Shaping an antibody Fv against a DUF1869 protein

The surface covered by this antibody Fv is a face of β-strands, with neighbouring loops and a short piece of helix, on a DUF1869 domain-containing protein from Enterobacteriaceae. The sequence shown may be one domain of that protein.

Target: MEHKNIGYELKIHSQDDLQGIVEHSLDLQGLCSYDIVNNLIHYLTKNSENVKNTVLTIINCSNGISIVRDYQCLNILKDKTFLIEEIKVIANIILGYEEAEETFLHD

Starting design: VH: QVQLVQSGSELKKPGASVKVSCKASGYNFKKFAIHWVRQAPGQGLEWMGWIYYYKSATTYADDFKGRFVFSLDTSVSTAYLQISSLKAEDTAVYYCARNRNGRPSFGYWGQGTLVTVSS VL: DIVMTQSPLSLPVTPGEPASISCKSSQSLTYSGNPYSQLAWYLQKPGQSPQLLIYWASKRASGVPDRFSGSGSGTDFTLKISRVEAEDVGVYYCKQSYYGVAFGQGTKLEIK

Here is the predicted structure of the unmutated complex.
């Protein structure tokens, strides 16, 4: 089935739930909307505090370009303020306002 | 180090099918989309589209909707391009590529697979 | 679809001399309020896969020599080589990734 070719997709998954949670927005600011952030926090709070291998991905649906962030321990993402700031940092990198250091964006 | 290693060249007759493989190593295959790029002999690069493992999300460029099918086998970190009902004009080198994390650019390329379609 | 047009299509150069390649898009490649254009340059040396030279119109990829520079914004972009060397021979492509992906036709750089 062909993927929608507009907007941005955000996915979080962990070793406890490989399917994870997926959210979509037509623009990057929408990924920080009240409803999306609350859905992400709800997903994250179902996991145990020391879950390993949490991955956050944002992909531009038109061109397949993605930013991937790994978290060895997911509990810091349960903080709504930190999660919103992580999403904003990634959006700034996608938009070209910031260059990410190689250590921030692991391949 | 990130590597994309493609299957060897193919010689096919019109009407046959071909499946090109692109084996990835040096990173977690599930984290990034794989893009496919075609280059006909003496011609420029053509973007064909991309595939991502989650729900086998795919996007095909308009000229490649139909006979061209992308697929993945995550258990062996391999992407595939299948071309059915081969035509002479499908003769080309086919590349797989991956973006650098957070860059709008293909920083990693396979070595290319020549597919030749002739009677 | 966004069309990318390169000029010249063939560029013979004497070693040590500068080279300049133009790339024009059919629409702006810059998101509103963003300083960077979604434009990259690649070199394909004879018999090799393409290699990334420049991204965001002007940022040099790791390992790319200082003699390569990119400039431009919006719809008009330029790749410059300050002093062409023998290993710079090949075909240069611009590429947009603003919406979808599209390559320019290529510019073949040759030693004359």
């Amino acid at each position: 089935m062909e993927h929608k070719n507009i907007g941005y997709e955000l996915k979080i998954h962990s070793q406890d739930d490989l399917q994870g949670i997926v959210e979509h927005s037509l623009d990057l600011q929408g990924l920080c909307s009240y409803d999306i952030v609350n859905n992400l926090i709800h997903y994250l709070t179902k996991n145990s505090e020391n879950v390993k291998n949490t991955v956050l991905t944002i992909i531009n649906c038109s061109n397949g370009i993605s930013i991937v962030r790994d978290y060895q321990c997911l509990n810091i993402l349960k903080d709504k303020t930190f999660l919103i700031e992580e999403i904003k940092v990634i959006a700034n990198i996608i938009l070209g306002y910031e260059e990410a250091e190689e250590t921030f964006l692991h391949d | 180090q990130v590597q994309l290693v493609q299957s060897g060249s193919e010689l096919k007759k019109p009407g046959a099918s071909v499946k090109v493989s692109c084996k990835a190593s040096g990173y977690n295959f599930k984290k990034f989309a794989i893009h496919w790029v075609r280059q006909a002999p003496g011609q420029g690069l053509e973007w064909m589209g991309w595939i991502y493992y989650y729900k086998s999300a795919t996007t095909y460029a308009d000229d490649f909707k139909g006979r061209f099918v992308f697929s993945l086998d995550t258990s062996v970190s391999t992407a595939y391009l299948q071309i059915s009902s081969l035509k002479a004009e499908d003769t080309a080198v086919y590349y797989c590529a991956r973006n650098r994390n957070g860059r709008p650019s293909f920083g990693y390329w396979g070595q290319g697979t020549l597919v030749t379609v002739s009677s | 679809d966004i069309v990318m047009t390169q000029s010249p299509l063939s560029l013979p150069v004497t070693p040590g001399e500068p080279a300049s390649i133009s790339c024009k898009s059919s629409q702006s490649l810059t998101y509103s309020g963003n300083p960077y254009s979604q434009l990259a340059w690649y070199l394909q040396k004879p018999g090799q896969s393409p290699q990334l030279l420049i991204y965001w119109a002007s940022k040099r990829a790791s390992g790319v020599p200082d003699r390569f520079s990119g400039s431009g914004s919006g719809t008009d972009f330029t790749l410059k080589i300050s002093r062409v060397e023998a290993e710079d021979v090949g075909v240069y492509y611009c590429k947009q990734s603003y919406y979808g992906v599209a390559f320019g036709q290529g510019t073949k750089l040759e030693i004359k």

Residues are numbered sequentially along each chain, not by an antibody convention. All structures and outcomes here come from computer prediction, and none from experiment. Each trial modifies the best design so far and is compared with it. The starting design has no reliably modelled position on the target.

1. Heavy-chain N101K in CDR-H3 is combined with light-chain G33S in CDR-L1, and the variant is expected to be a weaker binder. One substitution adds a positive charge, and the other gives a flexible glycine position a small polar side chain. Neither design docks convincingly, so contacts cannot explain the decline, and both substitutions are dropped.

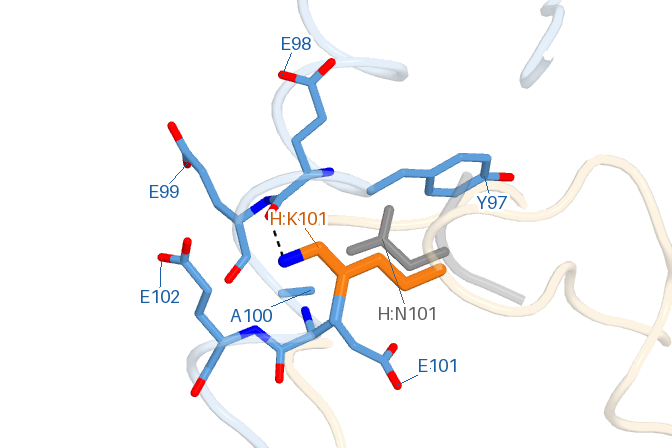
Heavy-chain N101K, with the designs superimposed, near target Y97, E99 and E101; in the close-ups the old side chain is gray, the new one orange and target residues blue. Each close-up shows one of several predicted models, with close polar atoms joined by dashes; the text counts only contacts that most of the models share.

2. With heavy-chain G102D in CDR-H3, the modelled interface deteriorates. Aspartate brings a negative charge and restricts the backbone more than glycine does. Either could matter, but the Fv's placement is too uncertain to tell, and glycine stays.

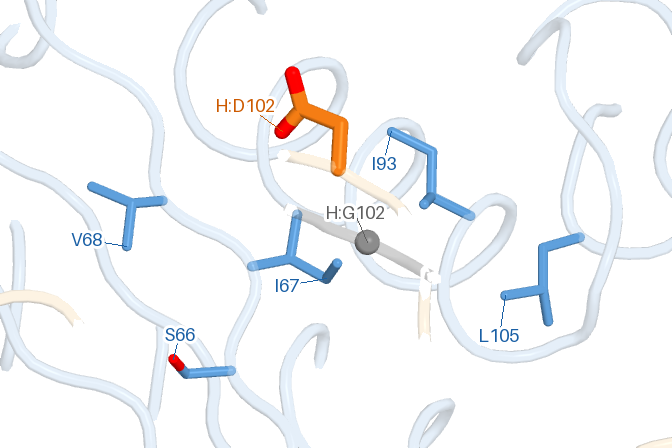
Heavy-chain G102D with target S66, I67, V68 and I93.

3. Heavy-chain N101Y, together with light-chain S97R and Y98S in CDR-L3, gives what is expected to be a weaker binder. The heavy-chain loop gains an aromatic ring, while the light-chain loop loses one and acquires a charge. With no trustworthy complex, the cause is unresolved, and none is kept.

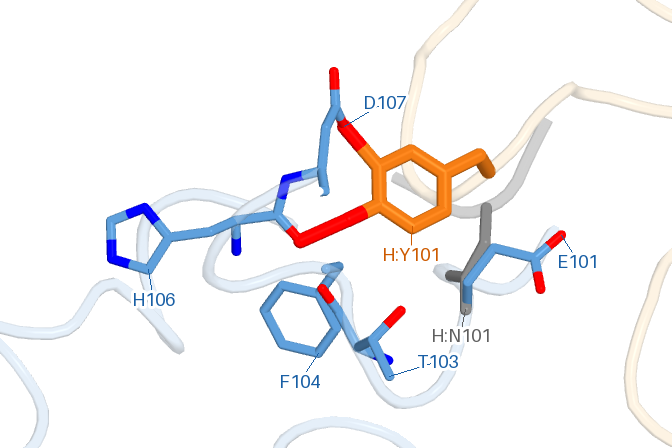
Heavy-chain N101Y, with the designs superimposed, near target F104, H106 and D107.

4. Heavy-chain N99D is made in CDR-H3, and the modelled interface deteriorates. Aspartate has nearly the shape of asparagine, but it is charged and its side chain cannot donate a hydrogen bond. Docking remains uncertain, so no particular lost bond can be identified. Asparagine is retained.

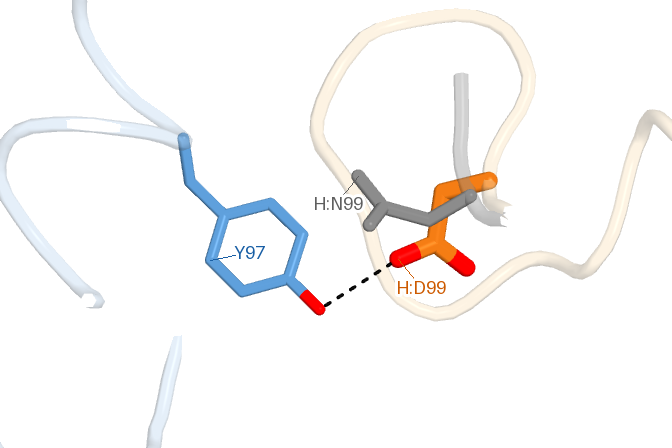
Heavy-chain N99D, with the designs superimposed, near target Y97.

5. Pairing heavy-chain F106T in CDR-H3 with light-chain Y55G in the framework yields a design expected to be a weaker binder. Both remove aromatic rings, which often support antibody loops, but there are no dependable contacts against which to check that explanation. The pair is discarded.

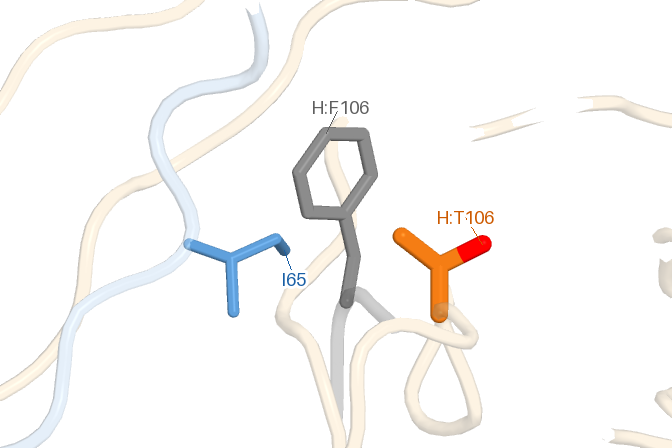
Heavy-chain F106T with target I65.

6. The heavy chain receives A57S in CDR-H2 and R100Y and P104V in CDR-H3, and the modelled interface deteriorates. CDR-H3 loses a positive charge and a rigid proline at once. The Fv still has no settled orientation, leaving the reason open, and the starting design remains the best so far.

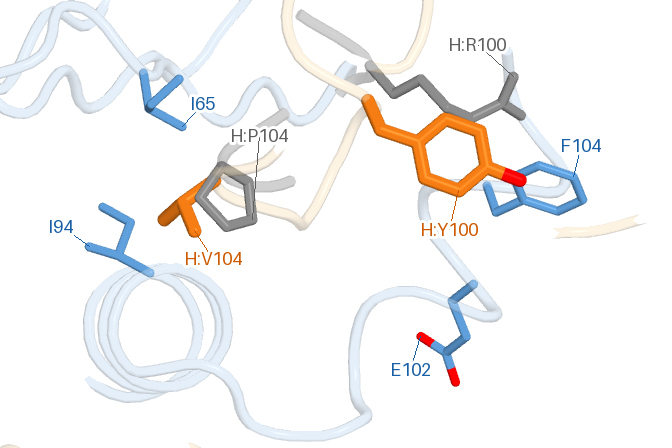
Heavy-chain P104V and R100Y with target I65, I94, E102 and F104.

7. Light-chain Y36T is introduced in CDR-L1, and the modelled interface improves. The tyrosine design could not be placed reliably, whereas the threonine hydrogen-bonds to the backbone of target L95 and rests against G96, where a helix gives way to a loop. A short hydroxyl side chain probably lets CDR-L1 approach this backbone more closely than a large ring does. Y36T is carried forward.

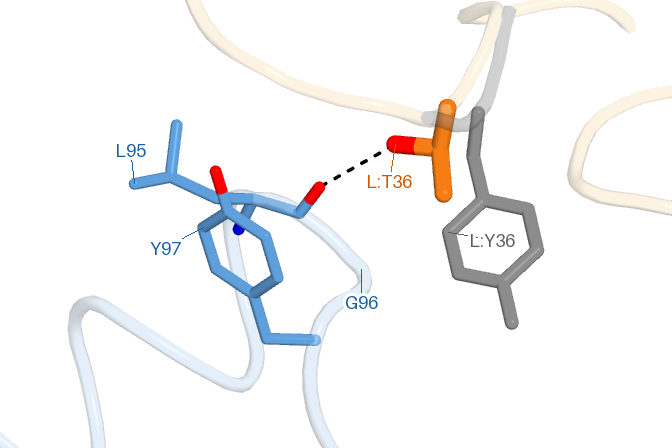
Light-chain Y36T with target L95, G96 and Y97.

8. Heavy-chain K31R in CDR-H1, heavy-chain G102N and light-chain N34S in CDR-L1 together give a design expected to be a stronger binder. The lysine lay against target V55 and V68 and formed a salt bridge with D70; the arginine gives up that bridge and lies against V68 and L105. Heavy-chain G102 only grazed the target, while asparagine packs against target I93 and A100. Light-chain S34 trades packing against target L95 for hydrogen bonds to the backbone of L95 and G96. The credit cannot be divided, and all three are kept.

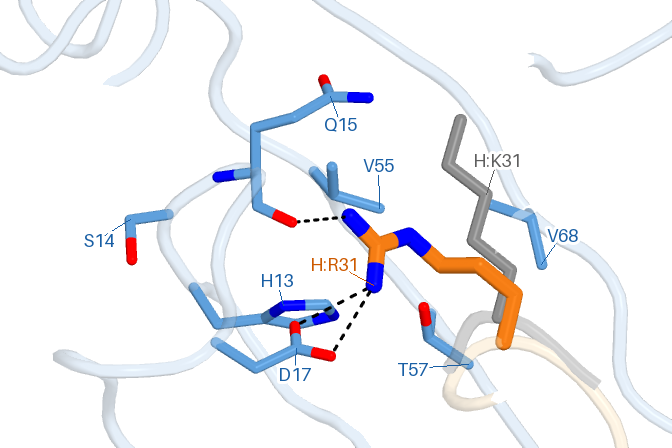
Heavy-chain K31R with target H13, Q15, D17, V55 and V68.

9. When light-chain Y31R and P35M are made in CDR-L1, the modelled interface deteriorates sharply. The tyrosine had packed against target L95 and the proline against target Y97; the variant no longer docks convincingly. Rings plausibly suit these hydrophobic partners better than long, flexible side chains, and proline may also hold the loop in shape. Either substitution could be responsible, and neither is kept.

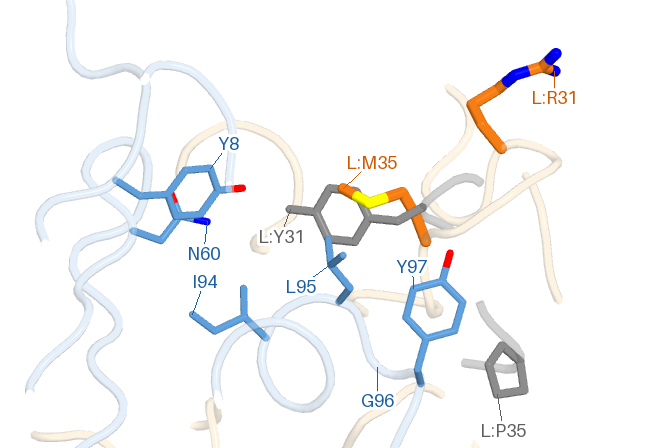
Light-chain Y31R and P35M, with the designs superimposed, near target I94, L95 and Y97.

10. A variant with heavy-chain R31Y, H35S and N101V is expected to be a much weaker binder. Beforehand, R31 lay against target V68 and L105, while H35 and N101 touched target G64 and V68, respectively, and hydrogen-bonded to their backbones. Afterwards the Fv has no reliable placement. Serine may be too short to replace histidine, and valine's side chain cannot hydrogen-bond, but these effects are not separated. The set is rejected.

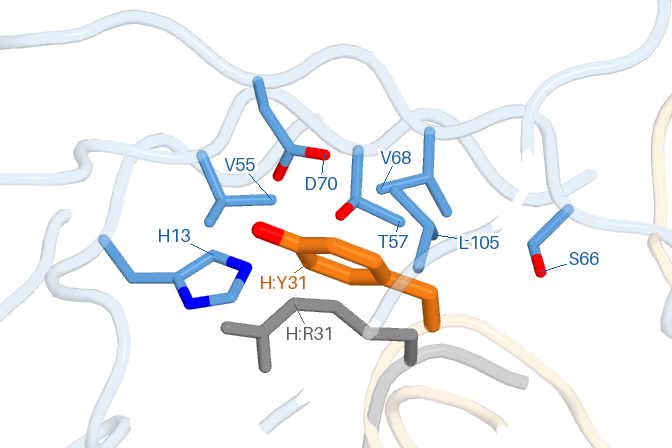
Heavy-chain R31Y, with the designs superimposed, near target V55, V68 and L105.

11. Heavy-chain Y53D in CDR-H2, heavy-chain Y108S in CDR-H3 and light-chain Y31V are tried together, and the modelled interface deteriorates greatly. Heavy-chain Y53 had hydrogen-bonded to target K11 and packed against D17; aspartate merely brushes K11 and may be repelled by D17. Light-chain V31 loses the tyrosine's contact with target L95, and heavy-chain position 108 has no persistent target contact in either form. Light-chain G100 also loses its backbone hydrogen bond to target S62. Shorter side chains may fail to reach, though no single one can be blamed. The tyrosines stay.

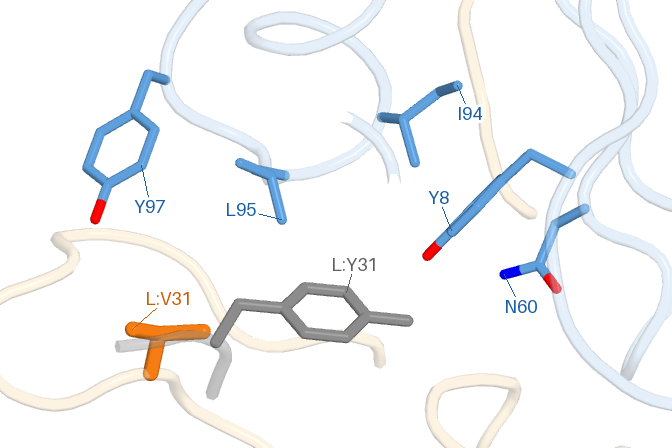
Light-chain Y31V with target Y8, I94, L95 and Y97.

12. Light-chain G33I produces a design expected to be a weaker binder. Glycine only skimmed target Y97, whereas isoleucine packs against target L95 and makes a backbone hydrogen bond to Y97. Heavy-chain P104 also gains contact with target I65. These gains do not explain the outcome; perhaps the loop needs glycine's backbone freedom. Glycine is retained.

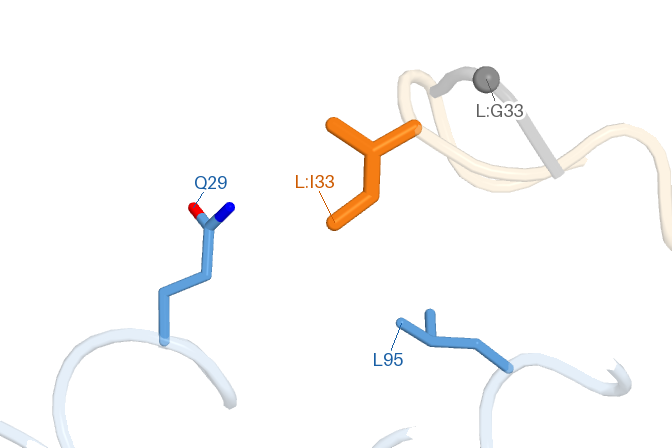
Light-chain G33I, with the designs superimposed, near target Q29 and L95.

13. With heavy-chain N99R, the modelled interface deteriorates severely. Asparagine had packed against target I65 and hydrogen-bonded to the backbone of S66, and with arginine the complex can no longer be modelled with confidence. Since aspartate also fared worse in trial 4, this position against the strand appears to favor a compact, neutral amide over a charge of either sign. N99 stays.

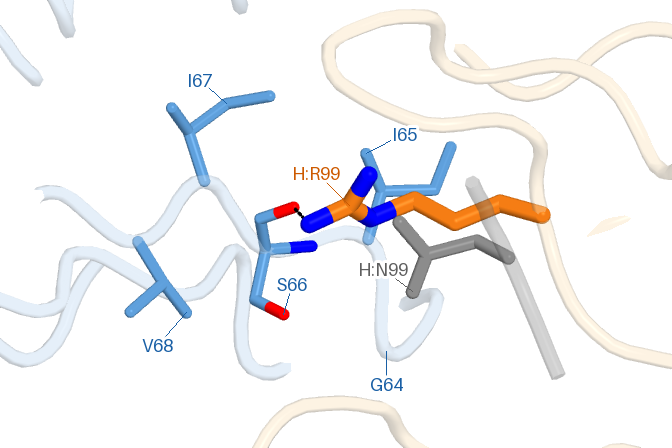
Heavy-chain N99R with target G64, I65, S66 and V68.

14. After light-chain V101I in CDR-L3, the design is expected to be a stronger binder. Both side chains rest against target N63 in a loop, and elsewhere heavy-chain T59 loses a hydrogen bond to target N5. The contacts alone do not account for the gain, although the extra carbon may fill the space beside N63 more snugly. V101I is adopted.

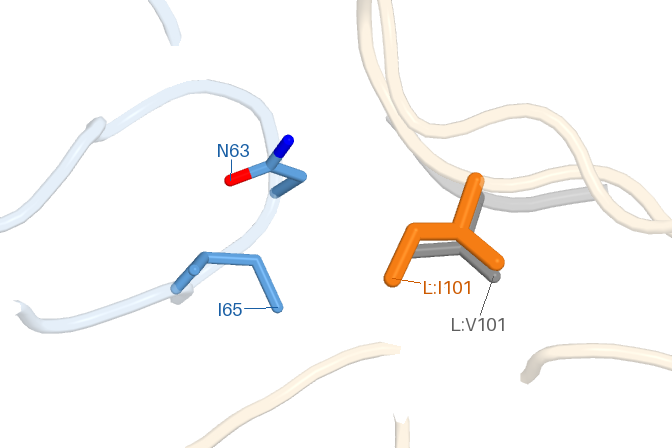
Light-chain V101I with target N63 and I65.

15. Heavy-chain N28F and K30N are made in CDR-H1, and the modelled interface improves. N28 had no lasting target contact, but phenylalanine packs against target Q15. Position 30 remains against target D17, exchanging a salt bridge for a hydrogen bond. Heavy-chain Y108 also begins to touch and hydrogen-bond to target D107. Broader coverage may explain the gain, though neither substitution is tested alone. Both are carried forward.

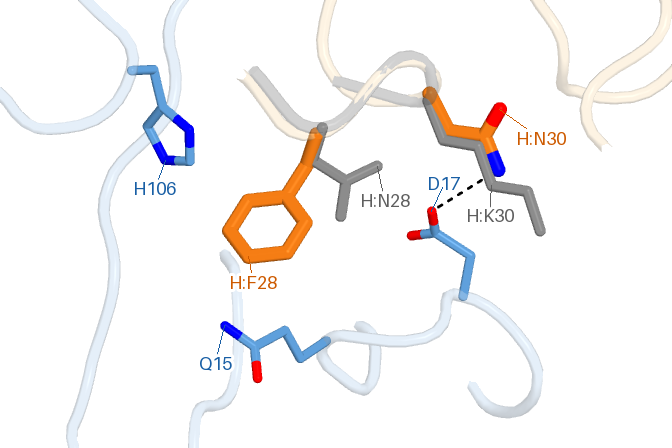
Heavy-chain N28F and K30N with target Q15, D17 and H106.

16. Heavy-chain N102Y leaves the modelled interface essentially unchanged. Tyrosine keeps asparagine's contacts with target I93 and A100, extends to I67, R69 and E102, and hydrogen-bonds to R69. Meanwhile, heavy-chain Y108 stops packing against target D107, which may offset the additions. The position evidently has room for a ring, but asparagine is kept.

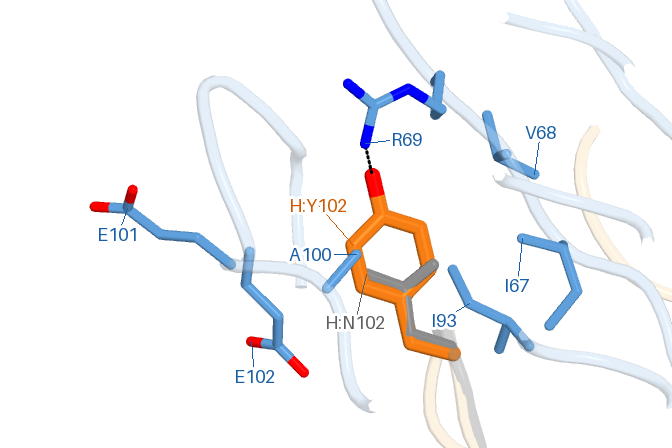
Heavy-chain N102Y with target I67, R69, I93, A100 and E102.

The best design overall comes from trial 15. It carries heavy-chain N28F, K30N, K31R and G102N and light-chain N34S, Y36T and V101I. Its interface is confidently modelled, and it is expected to be a much stronger binder than the starting design.

Final design: VH: QVQLVQSGSELKKPGASVKVSCKASGYFFNRFAIHWVRQAPGQGLEWMGWIYYYKSATTYADDFKGRFVFSLDTSVSTAYLQISSLKAEDTAVYYCARNRNNRPSFGYWGQGTLVTVSS VL: DIVMTQSPLSLPVTPGEPASISCKSSQSLTYSGSPTSQLAWYLQKPGQSPQLLIYWASKRASGVPDRFSGSGSGTDFTLKISRVEAEDVGVYYCKQSYYGIAFGQGTKLEIK

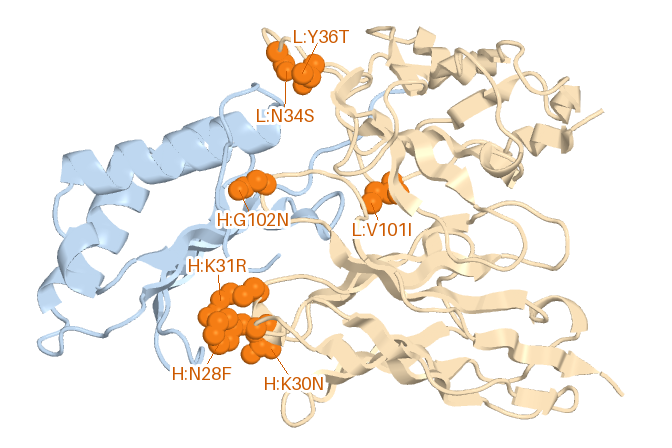
The final complex, with the target pale blue, the binder pale orange and side chains that differ from the start as orange spheres.

The predictions favor a binder that hydrogen-bonds to this target's exposed backbone. Along the target strand from G64 to V68, heavy-chain H35, N99 and N101 supply polar side chains of modest size, while heavy-chain W50 and light-chain I101 provide hydrophobic bulk beside target N63. At target L95 to Y97, the favored arrangement is small hydroxyl side chains at light-chain 34 and 36, with the rings of light-chain Y31 and P35 against the target's side chains and glycine at light-chain 33.

Around target K11, Q15 and D17, the modelled interface uses the rings of heavy-chain F28 and Y53, the amide of N30 and the long side chain of R31, which forms a salt bridge with D17 in the final design. Heavy-chain R98 and Y108 provide a positive charge and a hydrogen bond for target D107.

The predictions disfavor a charge at heavy-chain 99 and large side chains such as isoleucine at light-chain 33 or tyrosine at light-chain 36. Aspartate at heavy-chain 102 also fares worse, at least in the starting design. Replacing the contacting rings or heavy-chain N101 looks risky, although that evidence comes only from combined substitutions. Additional contacts do not by themselves make a better predicted binder.